Researcher: The target is the PTS lactose/cellobiose transporter subunit IIA from Lactobacillaceae.

Target sequence: MIKVMGLIMHGGNAKGQAYQAIQFAKEHKYDEAEEALKAANEELKAAHDVQTDMLTKEAQGEHTEVDL

Starting minibinder: NSESEEDFEAAIELIKYLFRKNGGPGAKEAAILAAMVVVVVAEESGETDPEEITKLALKKVRKLAKEEGDFEVDEEVEYQIRTNARLLL

Here is the predicted structure of the unmutated complex.
């Protein structure tokens, strides 16, 4: 539950920041666009870490249940 | 529509700016491009299925790479588009 909400929150934040960076770029505000992209990248890393952790635990659980 | 075309053009100009500033393309720049393209495609299409958005985004980026010649769609760009479609949607 908490990890799923974290994935949704980080993904939504990243999406918003990426879109904002595009709008800044249209105004030729590249410094502001770069700052927004840095924020989006940090949120993507957080979301990726959550997803990777979930997939790893599923694989470990399957191995443990099989007890091979 | 013309608004989504402007968004794609702005995304490309922004990534070119970052390439020049940072001395070339890398994994970080591929992730940034992927995030921007996925967002634009999702807004333009109204699609929410990550697999469909991935297909649309790859089609647009490959067409642009062919027309511009400034960058290539390599395996890292494809991976980042697929990953971002799943994470952002």
């Amino acid at each position: 539950m908490i990890k799923v909400m974290g994935l949704i929150m980080h993904g939504g934040n990243a999406k918003g920041q990426a879109y904002q960076a595009i709008q800044f770029a249209k105004e030729h505000k590249y410094d502001e666009a770069e700052e927004a992209l840095k924020a989006a990248n940090e949120e993507l890393k957080a979301a990726h870490d959550v997803q990777t952790d979930m997939l790893t635990k599923e694989a470990q659980g399957e191995h443990t249940e099989v007890d091979l | 529509n013309s608004e989504s075309e402007e968004d794609f053009e702005a995304a490309i100009e922004l990534i070119k700016y970052l390439f020049r500033k940072n001395g070339g393309p890398g994994a970080k720049e591929a992730a940034i491009l992927a995030a921007m393209v996925v967002v634009v495609v999702a807004e333009e299409s109204g699609e929410t299925d990550p697999e469909e958005i991935t297909k649309l985004a790859l089609k647009k980026v490959r067409k642009l790479a062919k027309e511009e010649g400034d960058f290539e769609v390599d395996e890292e760009v494809e991976y980042q588009i697929r990953t971002n479609a799943r994470l952002l949607l």

Modeller: All structures and binding effects here are computed, not measured.

Researcher: The binder's Asn84 rests against the target's Leu44. Is the Asn84 to Asp variant predicted to lose affinity?

Modeller: No, predicted affinity is preserved. Asp is similar in size and still meets Leu44, which may explain the tolerance. The starting design remains the baseline.

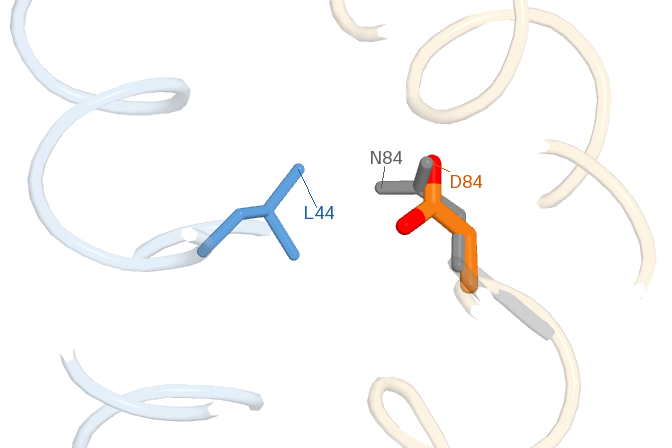
Asn84 to Asp beside target Leu44, with the old side chain gray, the new one orange and target residues blue. Here and below, any dashes link polar atoms that lie close in one sampled model; the text counts only contacts that most of the models share.

Researcher: Binder Asp7 contacts target Ile22 and Lys26, Leu14 a patch around Ala25, Met36 both Ile22 and Leu37, and Leu87 the His48 area. Do Asp7 to Tyr, Leu14 to Trp, Met36 to Asp and Leu87 to Gln together reduce predicted affinity?

Modeller: Yes, it seems to decrease. No reliable pose emerges, so crowding by Trp and lost hydrophobic packing are only possibilities.

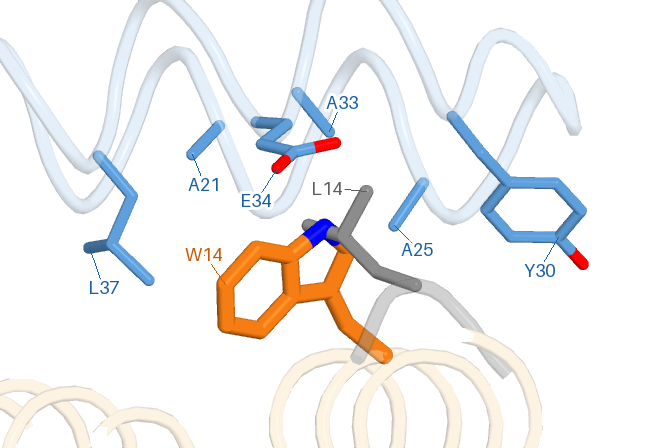
Leu14 to Trp among target Ala21, Ala25, Tyr30, Ala33 and Leu37.

Researcher: Binder Ala10, in helix 1, sits against target Ala25 and Lys26. How should Ala10 to Phe rank against the baseline?

Modeller: Below it in predicted binding. The binder's placement is uncertain, but a ring may be too large where the helices approach closely.

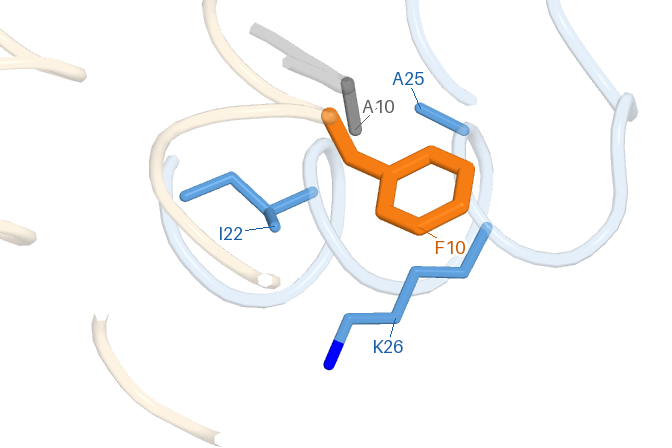
Ala10 to Phe near target Ile22, Ala25 and Lys26.

Researcher: Asn22, in a binder loop, has no stable target contact. Does the Asn22 to His variant lose affinity in the prediction?

Modeller: No, it makes a large predicted gain and becomes the baseline. His lies against target Glu34 and hydrogen-bonds to it, probably anchoring the loop. Elsewhere, binder Lys21 gains a salt bridge to target Asp31 and binder Leu33 reaches target Leu37 and Lys38, while some other packing is lost.

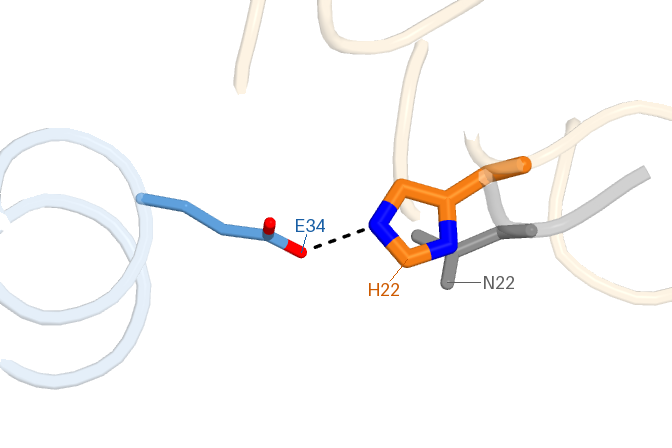
Asn22 to His beside target Glu34.

Researcher: Binder Glu3 grazes target Tyr19 and Lys26, Leu18 meets Glu34, Leu33 covers Leu37, Lys38 and Asn41, and Glu43 now pairs with Lys15. Do Glu3 to Met, Leu18 to Pro, Leu33 to Met and Glu43 to Asp reduce modelled affinity?

Modeller: Yes, it seems to fall sharply. There is no dependable pose to interpret, though proline could disrupt helix 1.

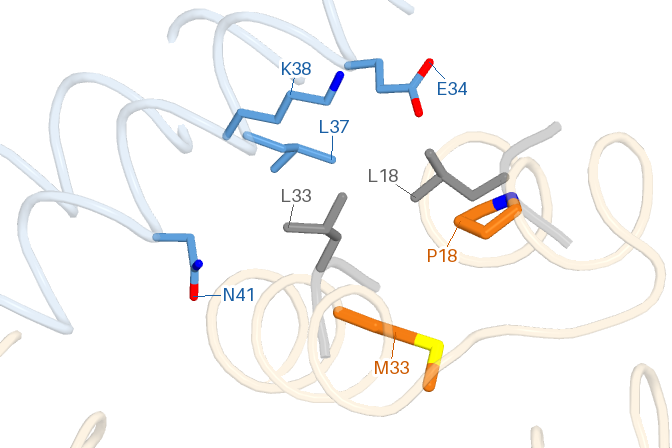
Leu33 to Met and Leu18 to Pro near target Glu34, Leu37, Lys38 and Asn41.

Researcher: Binder Glu13 skims target Tyr30, Leu18 meets Glu34, and Met36 spans Leu37, Ala40, Asn41 and Leu44. Where does a variant with Glu13 to Tyr, Leu18 to Lys and Met36 to Leu rank?

Modeller: Far below the baseline in predicted binding. Tyr packs against Tyr30 and Lys forms a salt bridge with Glu34, but Leu keeps only Ala40 and Leu44. Poorer hydrophobic coverage at binder positions 18 and 36 may outweigh the additions.

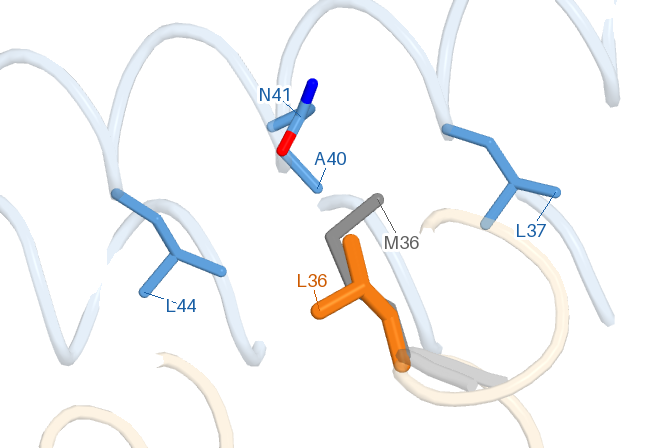
Met36 to Leu near target Leu37, Ala40, Asn41 and Leu44.

Researcher: Binder Glu6 and Glu44 brush target Lys26 and Tyr19 respectively, Glu43 pairs with Lys15, and Asn84 meets Leu44. Is predicted affinity lost with Glu6 to Asp, Glu43 to Lys, Glu44 to Asp and Asn84 to Phe?

Modeller: Yes, predicted affinity drops. Both Asp residues and Phe keep similar contacts, but the new Lys puts a positive charge beside target Lys15, which also loses its backbone hydrogen bond with binder Leu88. Repulsion plausibly contributes.

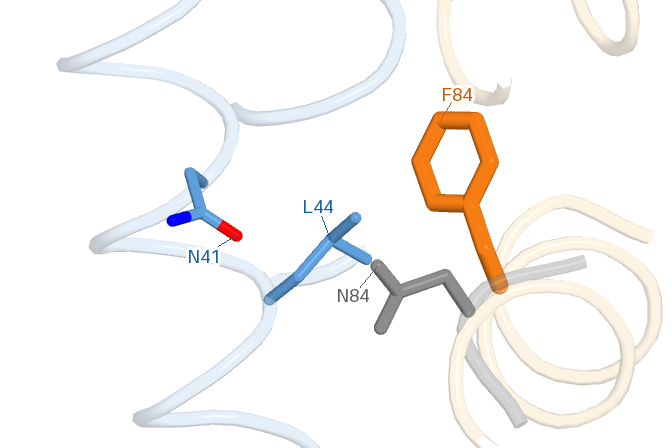
Asn84 to Phe near target Asn41 and Leu44.

Researcher: Binder Leu33 covers target Leu37, Lys38 and Asn41. Binder Asn84, Leu87 and Leu88 surround target Leu44. Do Leu33 to Val, Asn84 to Ser, Leu87 to Glu and Leu88 to Arg reduce computed affinity?

Modeller: Yes, it seems to decrease greatly. The binder shifts, Val retains only Leu37, and the changed helix 4 residues all lose stable contact. Charges probably suit this largely nonpolar patch poorly.

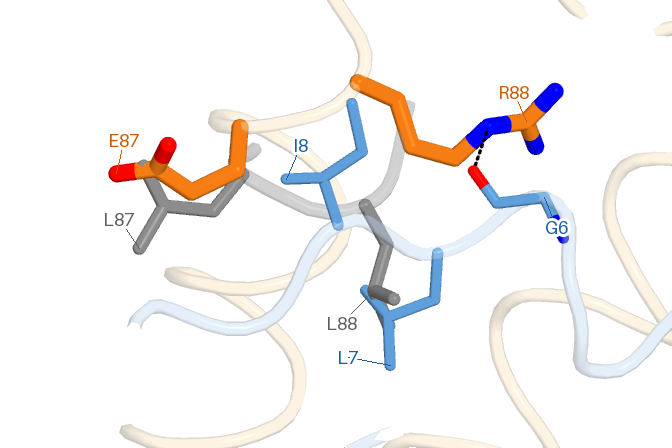
Leu88 to Arg and Leu87 to Glu near target Gly6, Leu7 and Ile8, with the old binder overlaid on the new pose.

Researcher: Binder Met36 spans target Leu37, Ala40, Asn41 and Leu44. How should Met36 to Ile alone rank?

Modeller: Level with the baseline in predicted binding, so it is not kept. Ile holds all of those but Ala40, apparently enough packing.

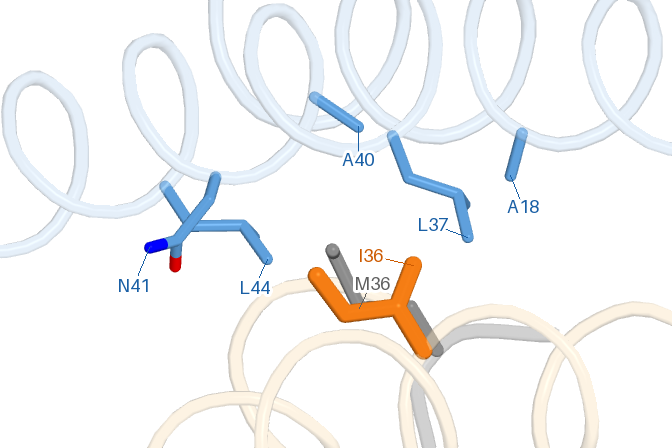
Met36 to Ile among target Ala18, Leu37, Ala40, Asn41 and Leu44.

Researcher: Binder Glu44 brushes target Tyr19, and Leu87 meets target Leu44, Ala47 and His48. Does combining Met36 to Ile with Glu44 to Asn and Leu87 to Phe cost predicted affinity?

Modeller: No, it is preserved. Asn settles against Tyr19 and Phe adds target Gln51, while Ile holds only target Asn41 and Leu44. Gains and losses may cancel.

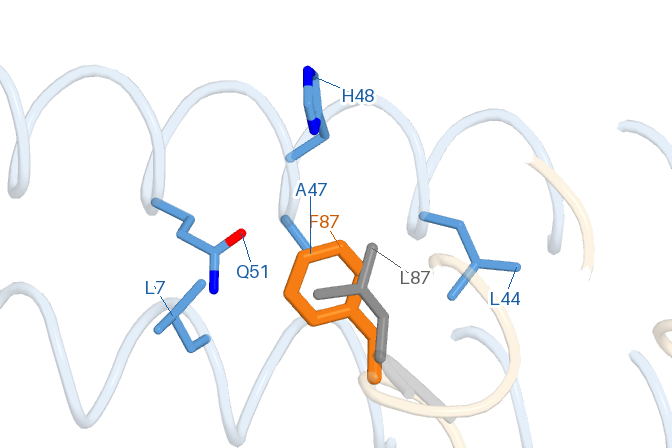
Leu87 to Phe near target Leu44, Ala47, His48 and Gln51.

Researcher: Binder Leu18 meets target Glu34, Lys21 forms salt bridges with Asp31 and Glu34, and Glu43 with Lys15. Do Leu18 to Asn, Lys21 to Tyr and Glu43 to Tyr reduce expected affinity?

Modeller: Yes, it seems to decrease. Binder Asn18 and Tyr21 hardly reach Glu34, and Tyr43 meets Lys15 without pairing charges. Lost packing and lost attraction could both matter.

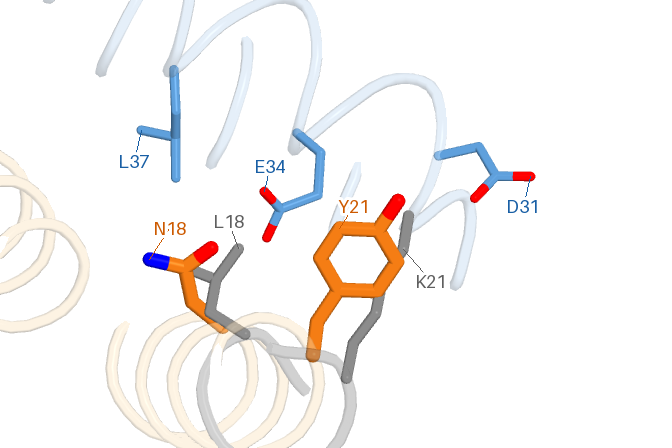
Lys21 to Tyr and Leu18 to Asn near target Asp31, Glu34 and Leu37.

Researcher: Binder Asp7 pairs with target Lys26, Ala10 fits against Ala25 and Lys26, and Lys21 and Glu43 make those same bridges. How does a variant with Asp7 to Arg, Ala10 to Tyr, Lys21 to His and Glu43 to Trp rank?

Modeller: Below the baseline in predicted binding. All those salt bridges disappear, and Tyr keeps Lys26 but loses Ala25. Either could contribute, and no change is isolated.

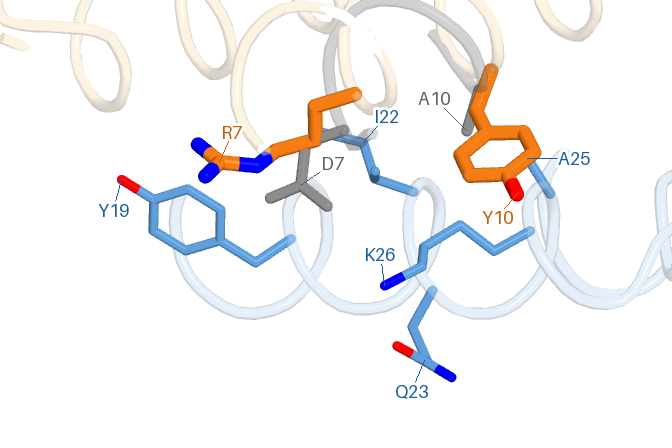
Ala10 to Tyr and Asp7 to Arg near target Ile22, Ala25 and Lys26.

Researcher: Binder Asp7 contacts target Ile22 and Lys26, Gly23 has no lasting partner, and Thr83 and Leu87 both meet target His48. Is predicted affinity lost with Asp7 to Asn, Gly23 to Pro, Thr83 to Arg and Leu87 to Phe?

Modeller: No, a gain is predicted, and all four changes enter the baseline. Asn hydrogen-bonds to Lys26, Arg to His48, and Phe extends to target Gln51. Pro makes no stable contact but might stiffen the loop. Phe appeared earlier in a level variant, so it may not explain the gain alone.

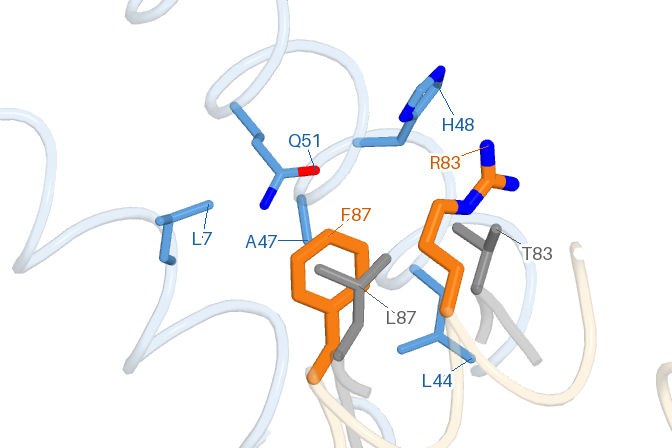
Leu87 to Phe and Thr83 to Arg near target Leu44, His48 and Gln51.

Researcher: Binder Asn7 and Ala10 both contact target Lys26, while Leu88 sits against target Ala14, Lys15 and Leu44. Do Asn7 to Trp, Ala10 to Asp and Leu88 to Glu reduce modelled affinity?

Modeller: Yes, it seems to fall steeply. Trp adds target Tyr19, but Asp loses target Ala25, Glu disengages, and binder Phe87 loses target His48 and Gln51. Putting charges into nonpolar sites is a likely cause.

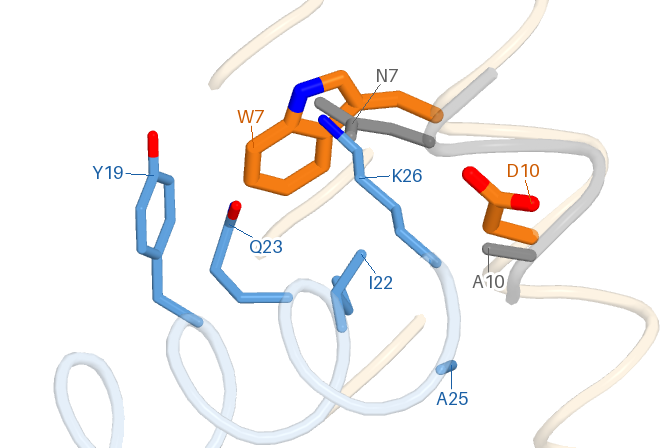
Asn7 to Trp and Ala10 to Asp near target Tyr19, Ile22, Ala25 and Lys26.

Researcher: Binder Val37 touches target Ile22 and Leu37, while Phe87 and Leu88 flank target Leu44. Where do Val37 to Leu, Phe87 to Thr and Leu88 to Met together rank?

Modeller: Level with the baseline in predicted binding. Leu and Met preserve the old contacts, while Thr keeps only Leu44. A new salt bridge from binder Glu6 to target Lys26 may compensate.

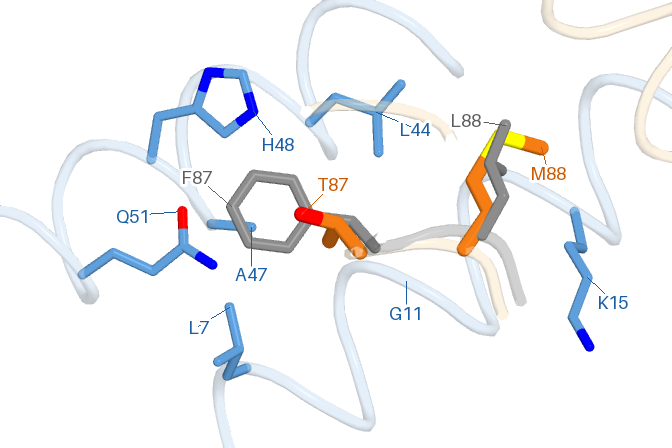
Leu88 to Met and Phe87 to Thr near target Lys15, Leu44 and His48.

Researcher: Binder Glu6 grazes target Lys26, Glu13 lies against Tyr30, and Leu33 covers Leu37, Lys38 and Asn41. Does a variant with Glu6 to Phe, Glu13 to His and Leu33 to Pro lose computed affinity?

Modeller: Yes, the computed loss is large. Phe reaches target Ile22 and His hydrogen-bonds to Tyr30, but Pro has no lasting contact. The lost packing, perhaps with distortion of helix 2, could dominate.

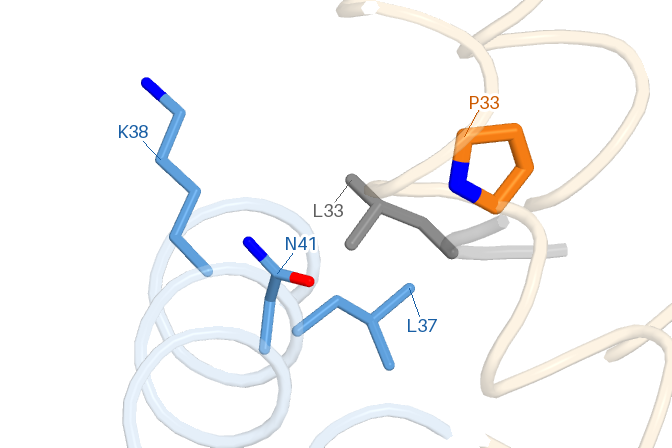
Leu33 to Pro near target Leu37, Lys38 and Asn41.

Researcher: Binder Lys21 bridges target Asp31 and Glu34. Does Lys21 to Arg reduce predicted affinity?

Modeller: No, it seems steady. Arg only skims both partners, suggesting these bridges are dispensable, at least while a positive charge remains nearby.

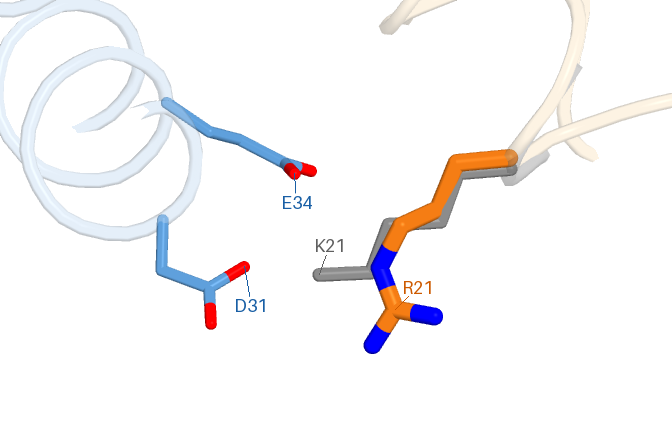
Lys21 to Arg beside target Asp31 and Glu34.

Researcher: Binder Leu18 meets target Glu34, Leu33 the Leu37 patch, and Phe87 target Leu44, Ala47, His48 and Gln51. How should Leu18 to Phe, Leu33 to Ile and Phe87 to Tyr together rank?

Modeller: Level in predicted binding, so the baseline stands. Phe adds Leu37, Ile loses target Lys38, and Tyr reaches target Leu7 and hydrogen-bonds to His48 and Gln51. Binder Tyr17 and Lys21 lose their bonds to target Asp31, possibly offsetting the additions.

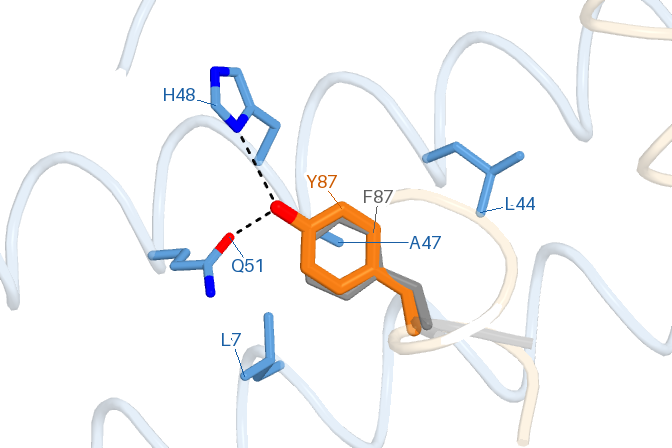
Phe87 to Tyr among target Leu7, Leu44, Ala47, His48 and Gln51.

Researcher: Binder Val37 touches target Ile22 and Leu37, Phe87 covers the His48 area, and Leu88 meets target Ala14, Lys15 and Leu44. Is predicted affinity lost with Val37 to Ala, Phe87 to Tyr and Leu88 to Met?

Modeller: No, this variant gains predicted affinity and becomes the baseline. Ala makes only glancing contact, Met retains Leu's partners, and Tyr again reaches target Leu7 and bonds to His48 and Gln51. Those bonds may pay off now that the contacts with target Asp31 survive, though no change is isolated.

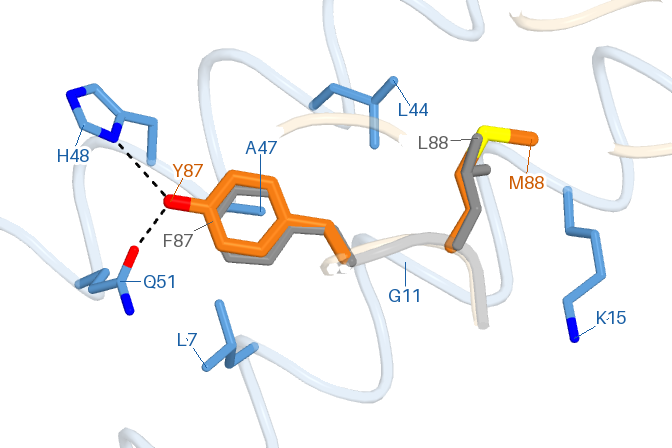
Phe87 to Tyr and Leu88 to Met near target Leu7, Lys15, Leu44, His48 and Gln51.

Researcher: Which design is best overall?

Modeller: That one, with predicted binding far better than the start's. It carries Asp7 to Asn, Asn22 to His, Gly23 to Pro, Val37 to Ala, Thr83 to Arg, Leu87 to Tyr and Leu88 to Met, and its interface is confidently modelled.

Final sequence: NSESEENFEAAIELIKYLFRKHPGPGAKEAAILAAMAVVVVAEESGETDPEEITKLALKKVRKLAKEEGDFEVDEEVEYQIRRNARYML

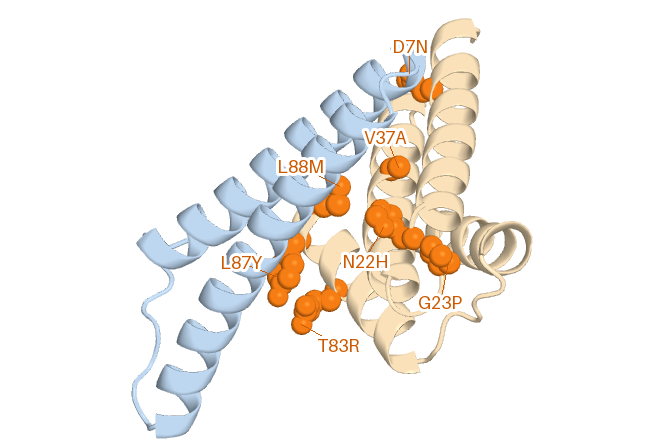
The final complex, with the target pale blue, the binder pale orange and side chains that differ from the start as orange spheres.

Researcher: What does this target want from a binder?

Modeller: The predictions most clearly favor His at binder position 22, bonding to target Glu34, the only change to give a gain by itself. Along helix 1, they favor a polar residue at 7 for target Lys26, a small Ala10 against target Ala25, and hydrophobic residues at 14 and 18.

On helix 2, they favor Leu or Ile at 33 and Met or Ile at 36 over target Leu37 and Asn41, plus Glu43 opposite target Lys15. On helix 4, the favored combination has Arg83 and Tyr87 bonding to target His48, with Met or Leu at 88 against target Ala14, Lys15 and Leu44.

Most of these preferences are inferred from grouped changes. With that caution, the predictions argue against bulk at binder position 10, proline at 18 or 33, a positive charge at 43, and charged side chains at 87 or 88.